# Designing an antibody against ferrous iron transport protein A

This site on ferrous iron transport protein A, from Bacillota, poses a problem of mixed chemistry. Nonpolar side chains lie close to charged ones, so a binder must cover greasy surface without stranding a charge away from water. The binder here is an antibody Fv, with residues numbered sequentially along each chain. All structures are modeled, so every effect on binding is a prediction and not a measurement.

Target: MILTIAPVGVPLKIVHIRGKDSQQKQLANMGFVLDAELRIVNEMMGNLIISIKGCRVAIGKDLANRIKVEII

Starting design: VH: QVQLVQSGAEVKKPGESVKVSCKASGYNSTDLLSHWVRQAPGQGLEWMGWIDPGDGETQYNEKFKGRVTITADKSTSTAYMELSSLRSEDTAVYYCARFGLGRSYWGQGTTVTVSS VL: DIQMTQSPSSLSASVGDRVTITCKASQNIKILLAWYQQKPGKAPKLLISSASVLASGVPSRFSGSGSGTDFTLTISSLQPEDFATYFCQQYYSDPFTFGQGTKVEIK

Co-folded model of the target and the binder:
């Protein structure tokens, strides 16, 4: 499922990231890579607040739409 | 709040095409995936596909593959659904919708009637 | 494709009744199920996401439960504005699919 429709507070794993190499690199620099585990913490000011790799990261819905996840 | 306003009702003949528009307004109106769902008279809902208005990526229900084209224009915050080679069974109300984070936003619906 | 089967297809009830609608998925969809309310001539309205999470502004008389393949929508005390058609929808995998609907009518 696309990250923007995933349940809040549920452990998730990244299974696919779409986009051009530069967009995938931007996401990778923020910790969004295949098999990464994450959880949606909340939405704030139109952004998703993600718990990933022990950090909280704000990501816009435009980038979050490129991330496909599964429930762990 | 997000509002979705669709183009008006259409009457078509078999073999023609229809293009329905969906203009979004409000907070985050351009950021969520734009879905298209139809409902035949007295029937349930049928998902047709989505577009990411950010990059134009699409996913279609295989049932409609080859007949449906979903596009978006970021400058006008408008998504479009075109269904070609219309048949009488394509008579339905067509909705645009946006889903995410425990919310859904729906257009008012566009009635498309296909009759000979 | 994942088939969603609702029961019953219709029911008649009185104001104040407890109403229960079930939805069965043809395969495990975990908790990735939504419930919608639809009134004639109107677009669907989200009631519940993630099987049990009440949408903003939806009255607390609505509740959802279940996981895997068997899901339930409950209206604890039916109100006049609750006479509508109710749909379940899975969003576990593409294509997203809906149940055929349950029409709740006044008795």

At the outset, heavy-chain CDR-H1 lies against target helix residues K61 and N65, and acidic CDR-H2 faces target R18 and R66. CDR-H3 reaches target T4, E43 and L48, while the light chain covers target M1, I5, P7 and I71. Each candidate is built from, and compared with, the incumbent, the best design so far.

## 1. Heavy-chain N28D and light-chain S50R

This candidate scores far below the starting design. Heavy-chain N28 only grazes target E43, G46 and K61, and light-chain S50 grazes target P7. The substitutions put an acid near a glutamate and a bulky cation near a proline. Either could be unwelcome, but the model finds no reliable pose to show which.

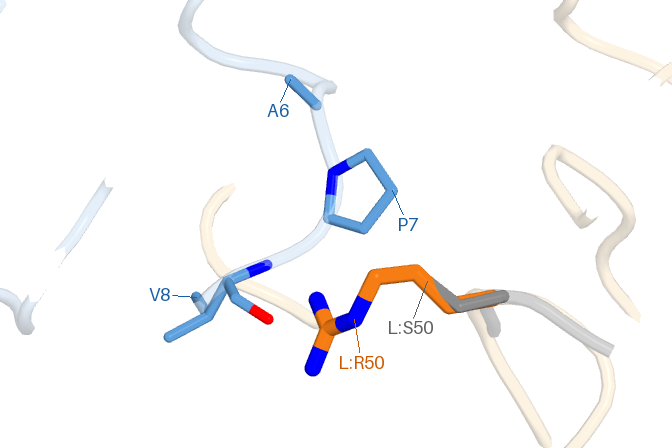
Light-chain S50R, overlaid on the earlier pose near target A6, P7 and V8, with the old side chain gray, the new one orange and target residues blue. Each close-up shows one of several predicted models, with close polar atoms joined by dashes; the discussion ignores those that don't recur across predictions.

## 2. Heavy-chain L33F and light-chain Y91P

Predicted affinity is lower for this pair. In CDR-H1, phenylalanine packs against target I2 and N65 as leucine does. In CDR-L3, proline gives up tyrosine's packing on target I5, and light-chain F96 loses I5 too, while heavy-chain L32 leaves target K61. Uncovering the nonpolar I5 is a plausible cost.

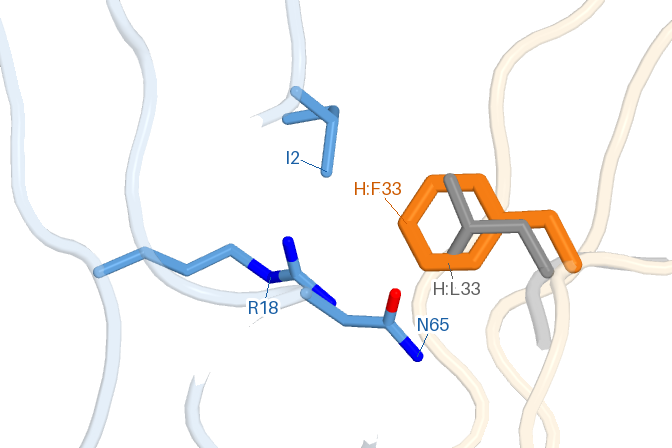
Heavy-chain L33F beside target I2, R18 and N65.

## 3. Heavy-chain F99L

With F99L alone, the antibody is predicted to bind far worse. This CDR-H3 phenylalanine only brushes target T4 and I5, yet leucine leaves no dependable pose. Direct contacts do not explain the loss; the ring may support the loop's shape.

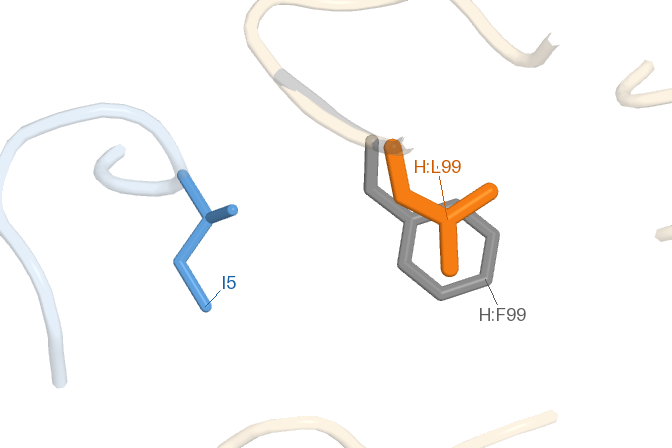
Heavy-chain F99L near target I5.

## 4. Heavy-chain D55E

D55E is inferior by the score. The CDR-H2 aspartate forms salt bridges with both target R18 and R66, whereas glutamate keeps only R66, and heavy-chain E57 pairs with R18 instead. The charge is unchanged, so the shorter side chain probably fits better between the arginines.

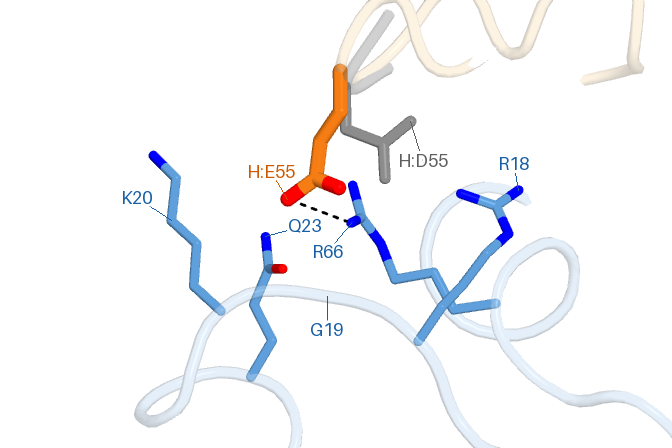
Heavy-chain D55E with target R18, R66 and their neighbors.

## 5. Light-chain Y91V and F96N

Together these substitutions score far below the incumbent. Both CDR-L3 rings originally pack on target I5, but valine scarcely reaches it and asparagine makes no lasting contact. Light-chain I31 also shifts from target P7 to I71. Smaller side chains apparently leave I5 poorly covered, though their separate costs are unknown.

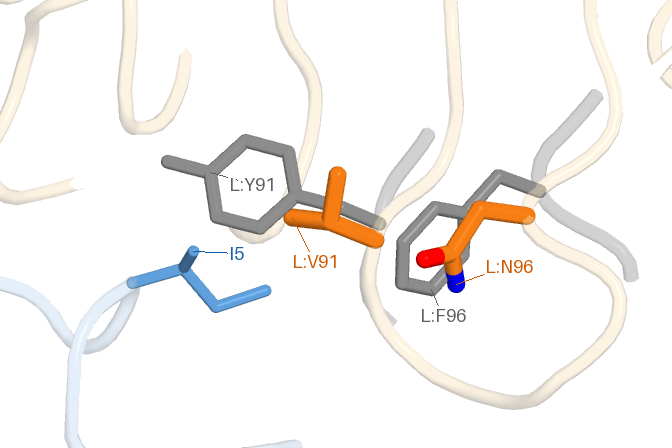
Light-chain Y91V and F96N around target I5.

## 6. Heavy-chain L33R and E57D

This combination is predicted to bind far worse. Arginine keeps leucine's contact with target I2, loses N65 and brings positive charge close to target R18. Heavy-chain D57 forms a salt bridge with R18, where glutamate only packs, but heavy-chain L32 and D52 lose packing on target K61 and R18, respectively. Repulsion between the arginines may outweigh the new bridge.

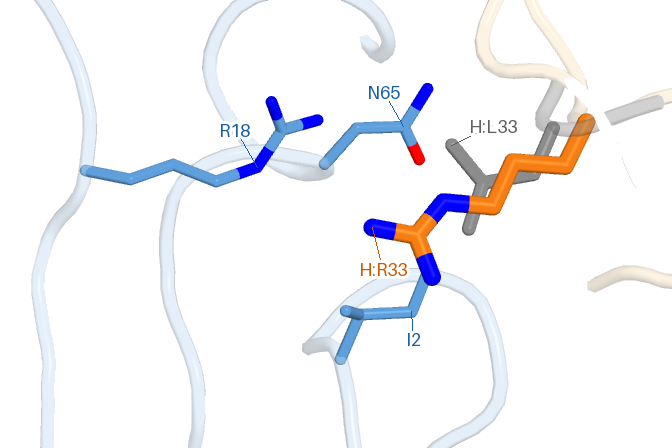
Heavy-chain L33R beside target I2, R18 and N65.

## 7. Heavy-chain D31Y and light-chain K30R

Predicted affinity is much lower here. Heavy-chain Y31 preserves the packing on target K61 and the backbone hydrogen bond to N65. Light-chain R30 keeps lysine's hold on target I71 and adds a hydrogen bond to the I72 backbone. Heavy-chain L101 gains packing on target T4 while L32 loses K61. These modest changes do not account for so large a drop.

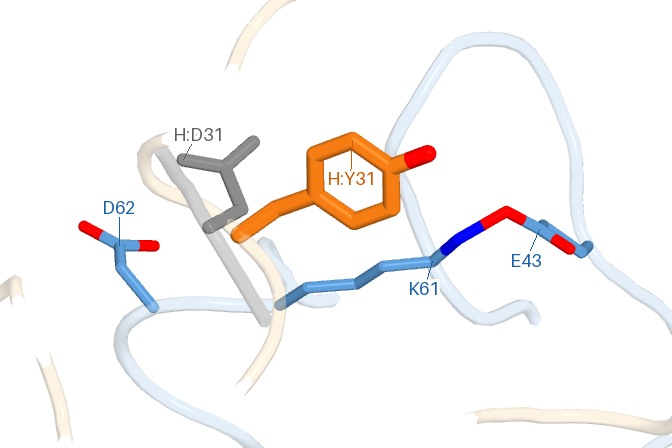
Heavy-chain D31Y near target E43, K61 and D62.

## 8. Heavy-chain L33F and R103K

The candidate is far inferior by the score. F33 again keeps target I2 and N65. In CDR-H3, lysine retains arginine's salt bridge to target E43 and no longer sits near the like charge of K61. Heavy-chain D52 gains a bridge to target R66, but light-chain Y91 loses its packing on target I5. That distant loss hints at a shifted fit, which neither substitution can be blamed for alone.

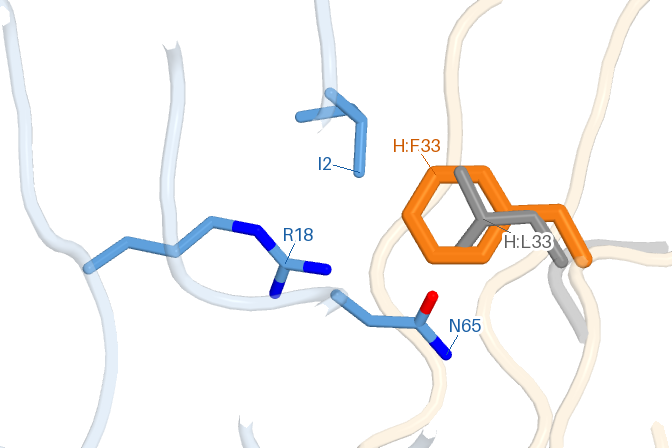
Heavy-chain L33F with target I2, R18 and N65.

## 9. Heavy-chain G54S

G54S is predicted to bind better and becomes the incumbent. The CDR-H2 glycine hardly meets target R66, whereas serine hydrogen-bonds to it. A small polar group suits the edge of an arginine, and the bond seems to outweigh heavy-chain L32's lost packing on target K61.

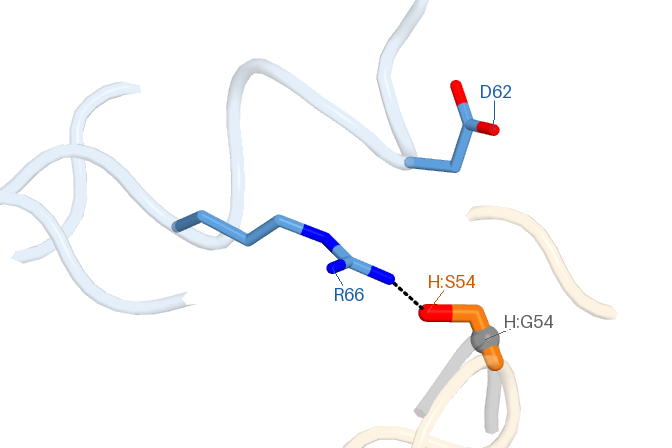
Heavy-chain G54S beside target D62 and R66.

## 10. Heavy-chain L33M and light-chain K30N

This pair scores far below the new incumbent. Methionine keeps target N65 but loses I2. Asparagine still packs on target I71, yet lacks lysine's hydrogen bond to its backbone, probably for want of reach. Heavy-chain L32 regains target K61, but both substituted positions have surrendered a contact.

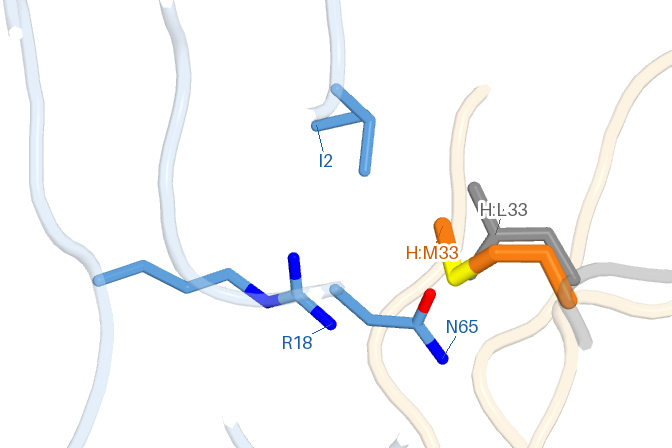
Heavy-chain L33M near target I2, R18 and N65.

## 11. Light-chain I31T

I31T gives a much lower predicted affinity. The CDR-L1 isoleucine packs against target P7, while the smaller, more polar threonine merely skims I71. Proline's ring offers no hydrogen-bond partner for a hydroxyl, so nonpolar bulk is probably what this position needs.

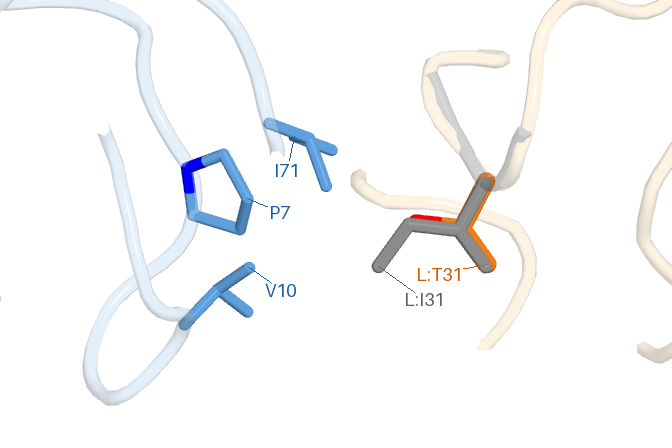
Light-chain I31T among target P7, V10 and I71.

## 12. Heavy-chain S54Q and light-chain Y91M

These substitutions are far inferior by the score. The longer glutamine trades serine's hydrogen bond to target R66 for packing on D62. Methionine, lacking tyrosine's broad ring, only grazes target M1 and I5. Either loss could contribute.

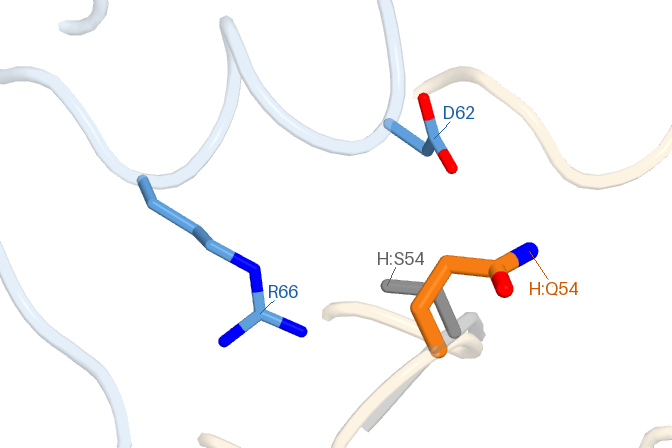
Heavy-chain S54Q beside target D62 and R66.

## 13. Heavy-chain L101Y

L101Y is predicted to bind worse. Tyrosine keeps leucine's backbone hydrogen bond to target T4 and its packing on E43 and L48, and adds packing on T4 and K61. The contacts alone do not explain the decline, although the ring may crowd this part of CDR-H3 or bury its hydroxyl poorly.

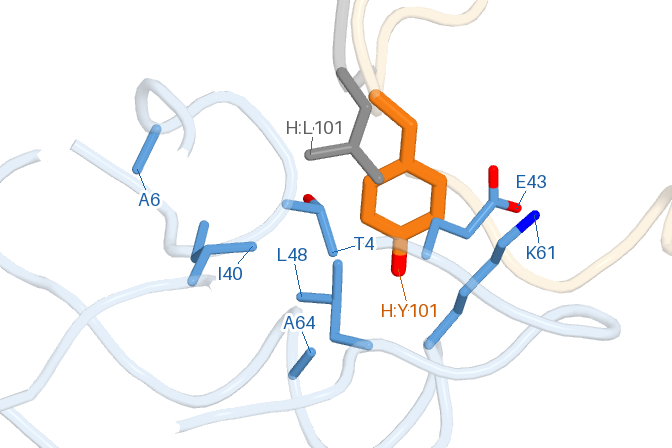
Heavy-chain L101Y with target T4, E43, L48, K61 and nearby residues.

## 14. Heavy-chain E57D and G100D

This candidate scores above the incumbent and replaces it. D57 turns packing on target R18 into a salt bridge, now without a binder arginine at position 33. In CDR-H3, where glycine only brushes target T4 and I5, D100 packs on and bridges to target K61, despite lying near acidic E43. Heavy-chain W50, heavy-chain L101 and light-chain I31 gain packing on target R18, T4 and I71, respectively. Better charge pairing is a likely reason, but the credit cannot be divided.

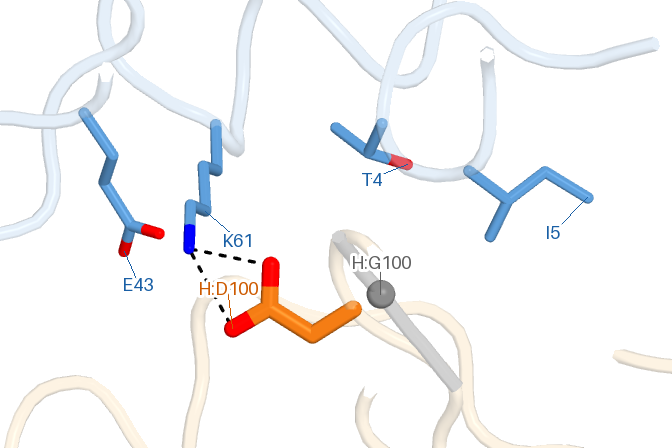
Heavy-chain G100D among target T4, I5, E43 and K61.

## 15. Heavy-chain L32Y and L33F

Predicted affinity is far lower with these CDR-H1 substitutions. Y32 packs on and hydrogen-bonds to target K61, which leucine only skims, and F33 adds target R18 to I2 and N65. However, heavy-chain W50, heavy-chain D100 and light-chain S50 lose packing on target R18, K61 and P7, respectively. The larger rings may displace well-seated neighbors.

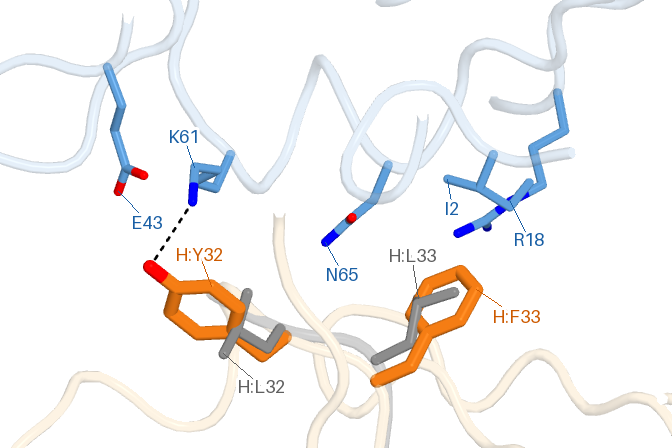
Heavy-chain L32Y and L33F near target I2, R18, E43, K61 and N65.

## 16. Heavy-chain S29F and D100F

The pair is superior by the score and is carried forward. Neither serine nor phenylalanine at CDR-H1 position 29 holds a steady contact. F100 gives up the salt bridge to target K61 but packs across T4, E43, L48 and K61, and removes an acid from beside E43. Heavy-chain L101 loses packing on target T4 and E43, D31 gains it on K61, and R103 no longer sits close to that lysine. The ring plausibly fits against leucine and the carbon stems of the charged residues, although an indirect contribution from F29 remains possible.

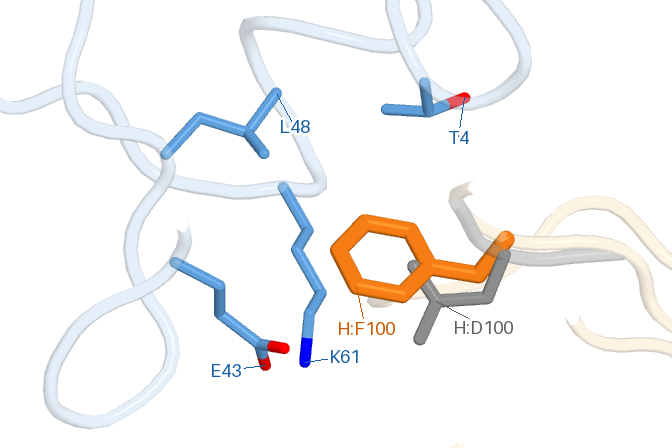
Heavy-chain D100F against target T4, E43, L48 and K61.

## What the target wants

The best design carries heavy-chain S29F, G54S, E57D and G100F. It is predicted to bind far better than the starting design, with a confidently modeled interface.

Final design: VH: QVQLVQSGAEVKKPGESVKVSCKASGYNFTDLLSHWVRQAPGQGLEWMGWIDPSDGDTQYNEKFKGRVTITADKSTSTAYMELSSLRSEDTAVYYCARFFLGRSYWGQGTTVTVSS VL: DIQMTQSPSSLSASVGDRVTITCKASQNIKILLAWYQQKPGKAPKLLISSASVLASGVPSRFSGSGSGTDFTLTISSLQPEDFATYFCQQYYSDPFTFGQGTKVEIK

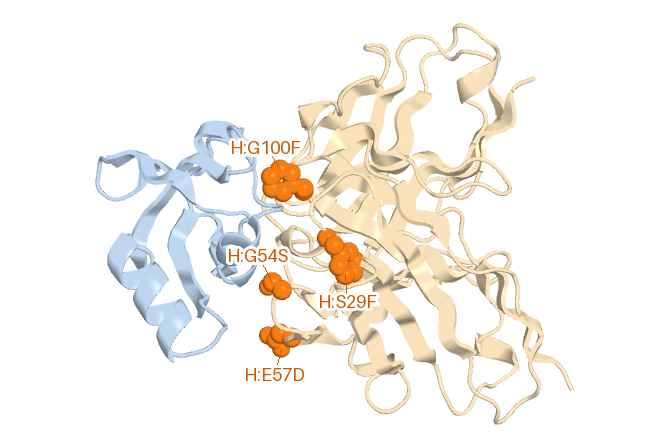
The final complex, with the target pale blue, the binder pale orange and side chains that differ from the start as orange spheres.

Around target R18 and R66, the predictions favor short acids at heavy-chain 52, 55 and 57, a small hydrogen-bonding serine at 54, and W50 packed against R18. Across target T4, E43, L48 and K61, they favor phenylalanine at heavy-chain 100, beside L101 with its backbone hydrogen bond and R103 with its salt bridge. Heavy-chain D31 and L33 hold the target helix, and F99 appears important despite its slight contact.

On the light chain, the predictions favor nonpolar I31 and L32 over target P7 and I71, lysine at 30 reaching the I71 backbone, and an aromatic at 91 over I5.

They disfavor lengthening heavy-chain D55, enlarging L101 to tyrosine, and shrinking heavy-chain F99 or light-chain I31. Replacing heavy-chain L33 or light-chain Y91 also looks risky, though these were only changed alongside other substitutions. On this surface, an added contact is no guarantee of higher predicted affinity, especially if its neighbors lose theirs.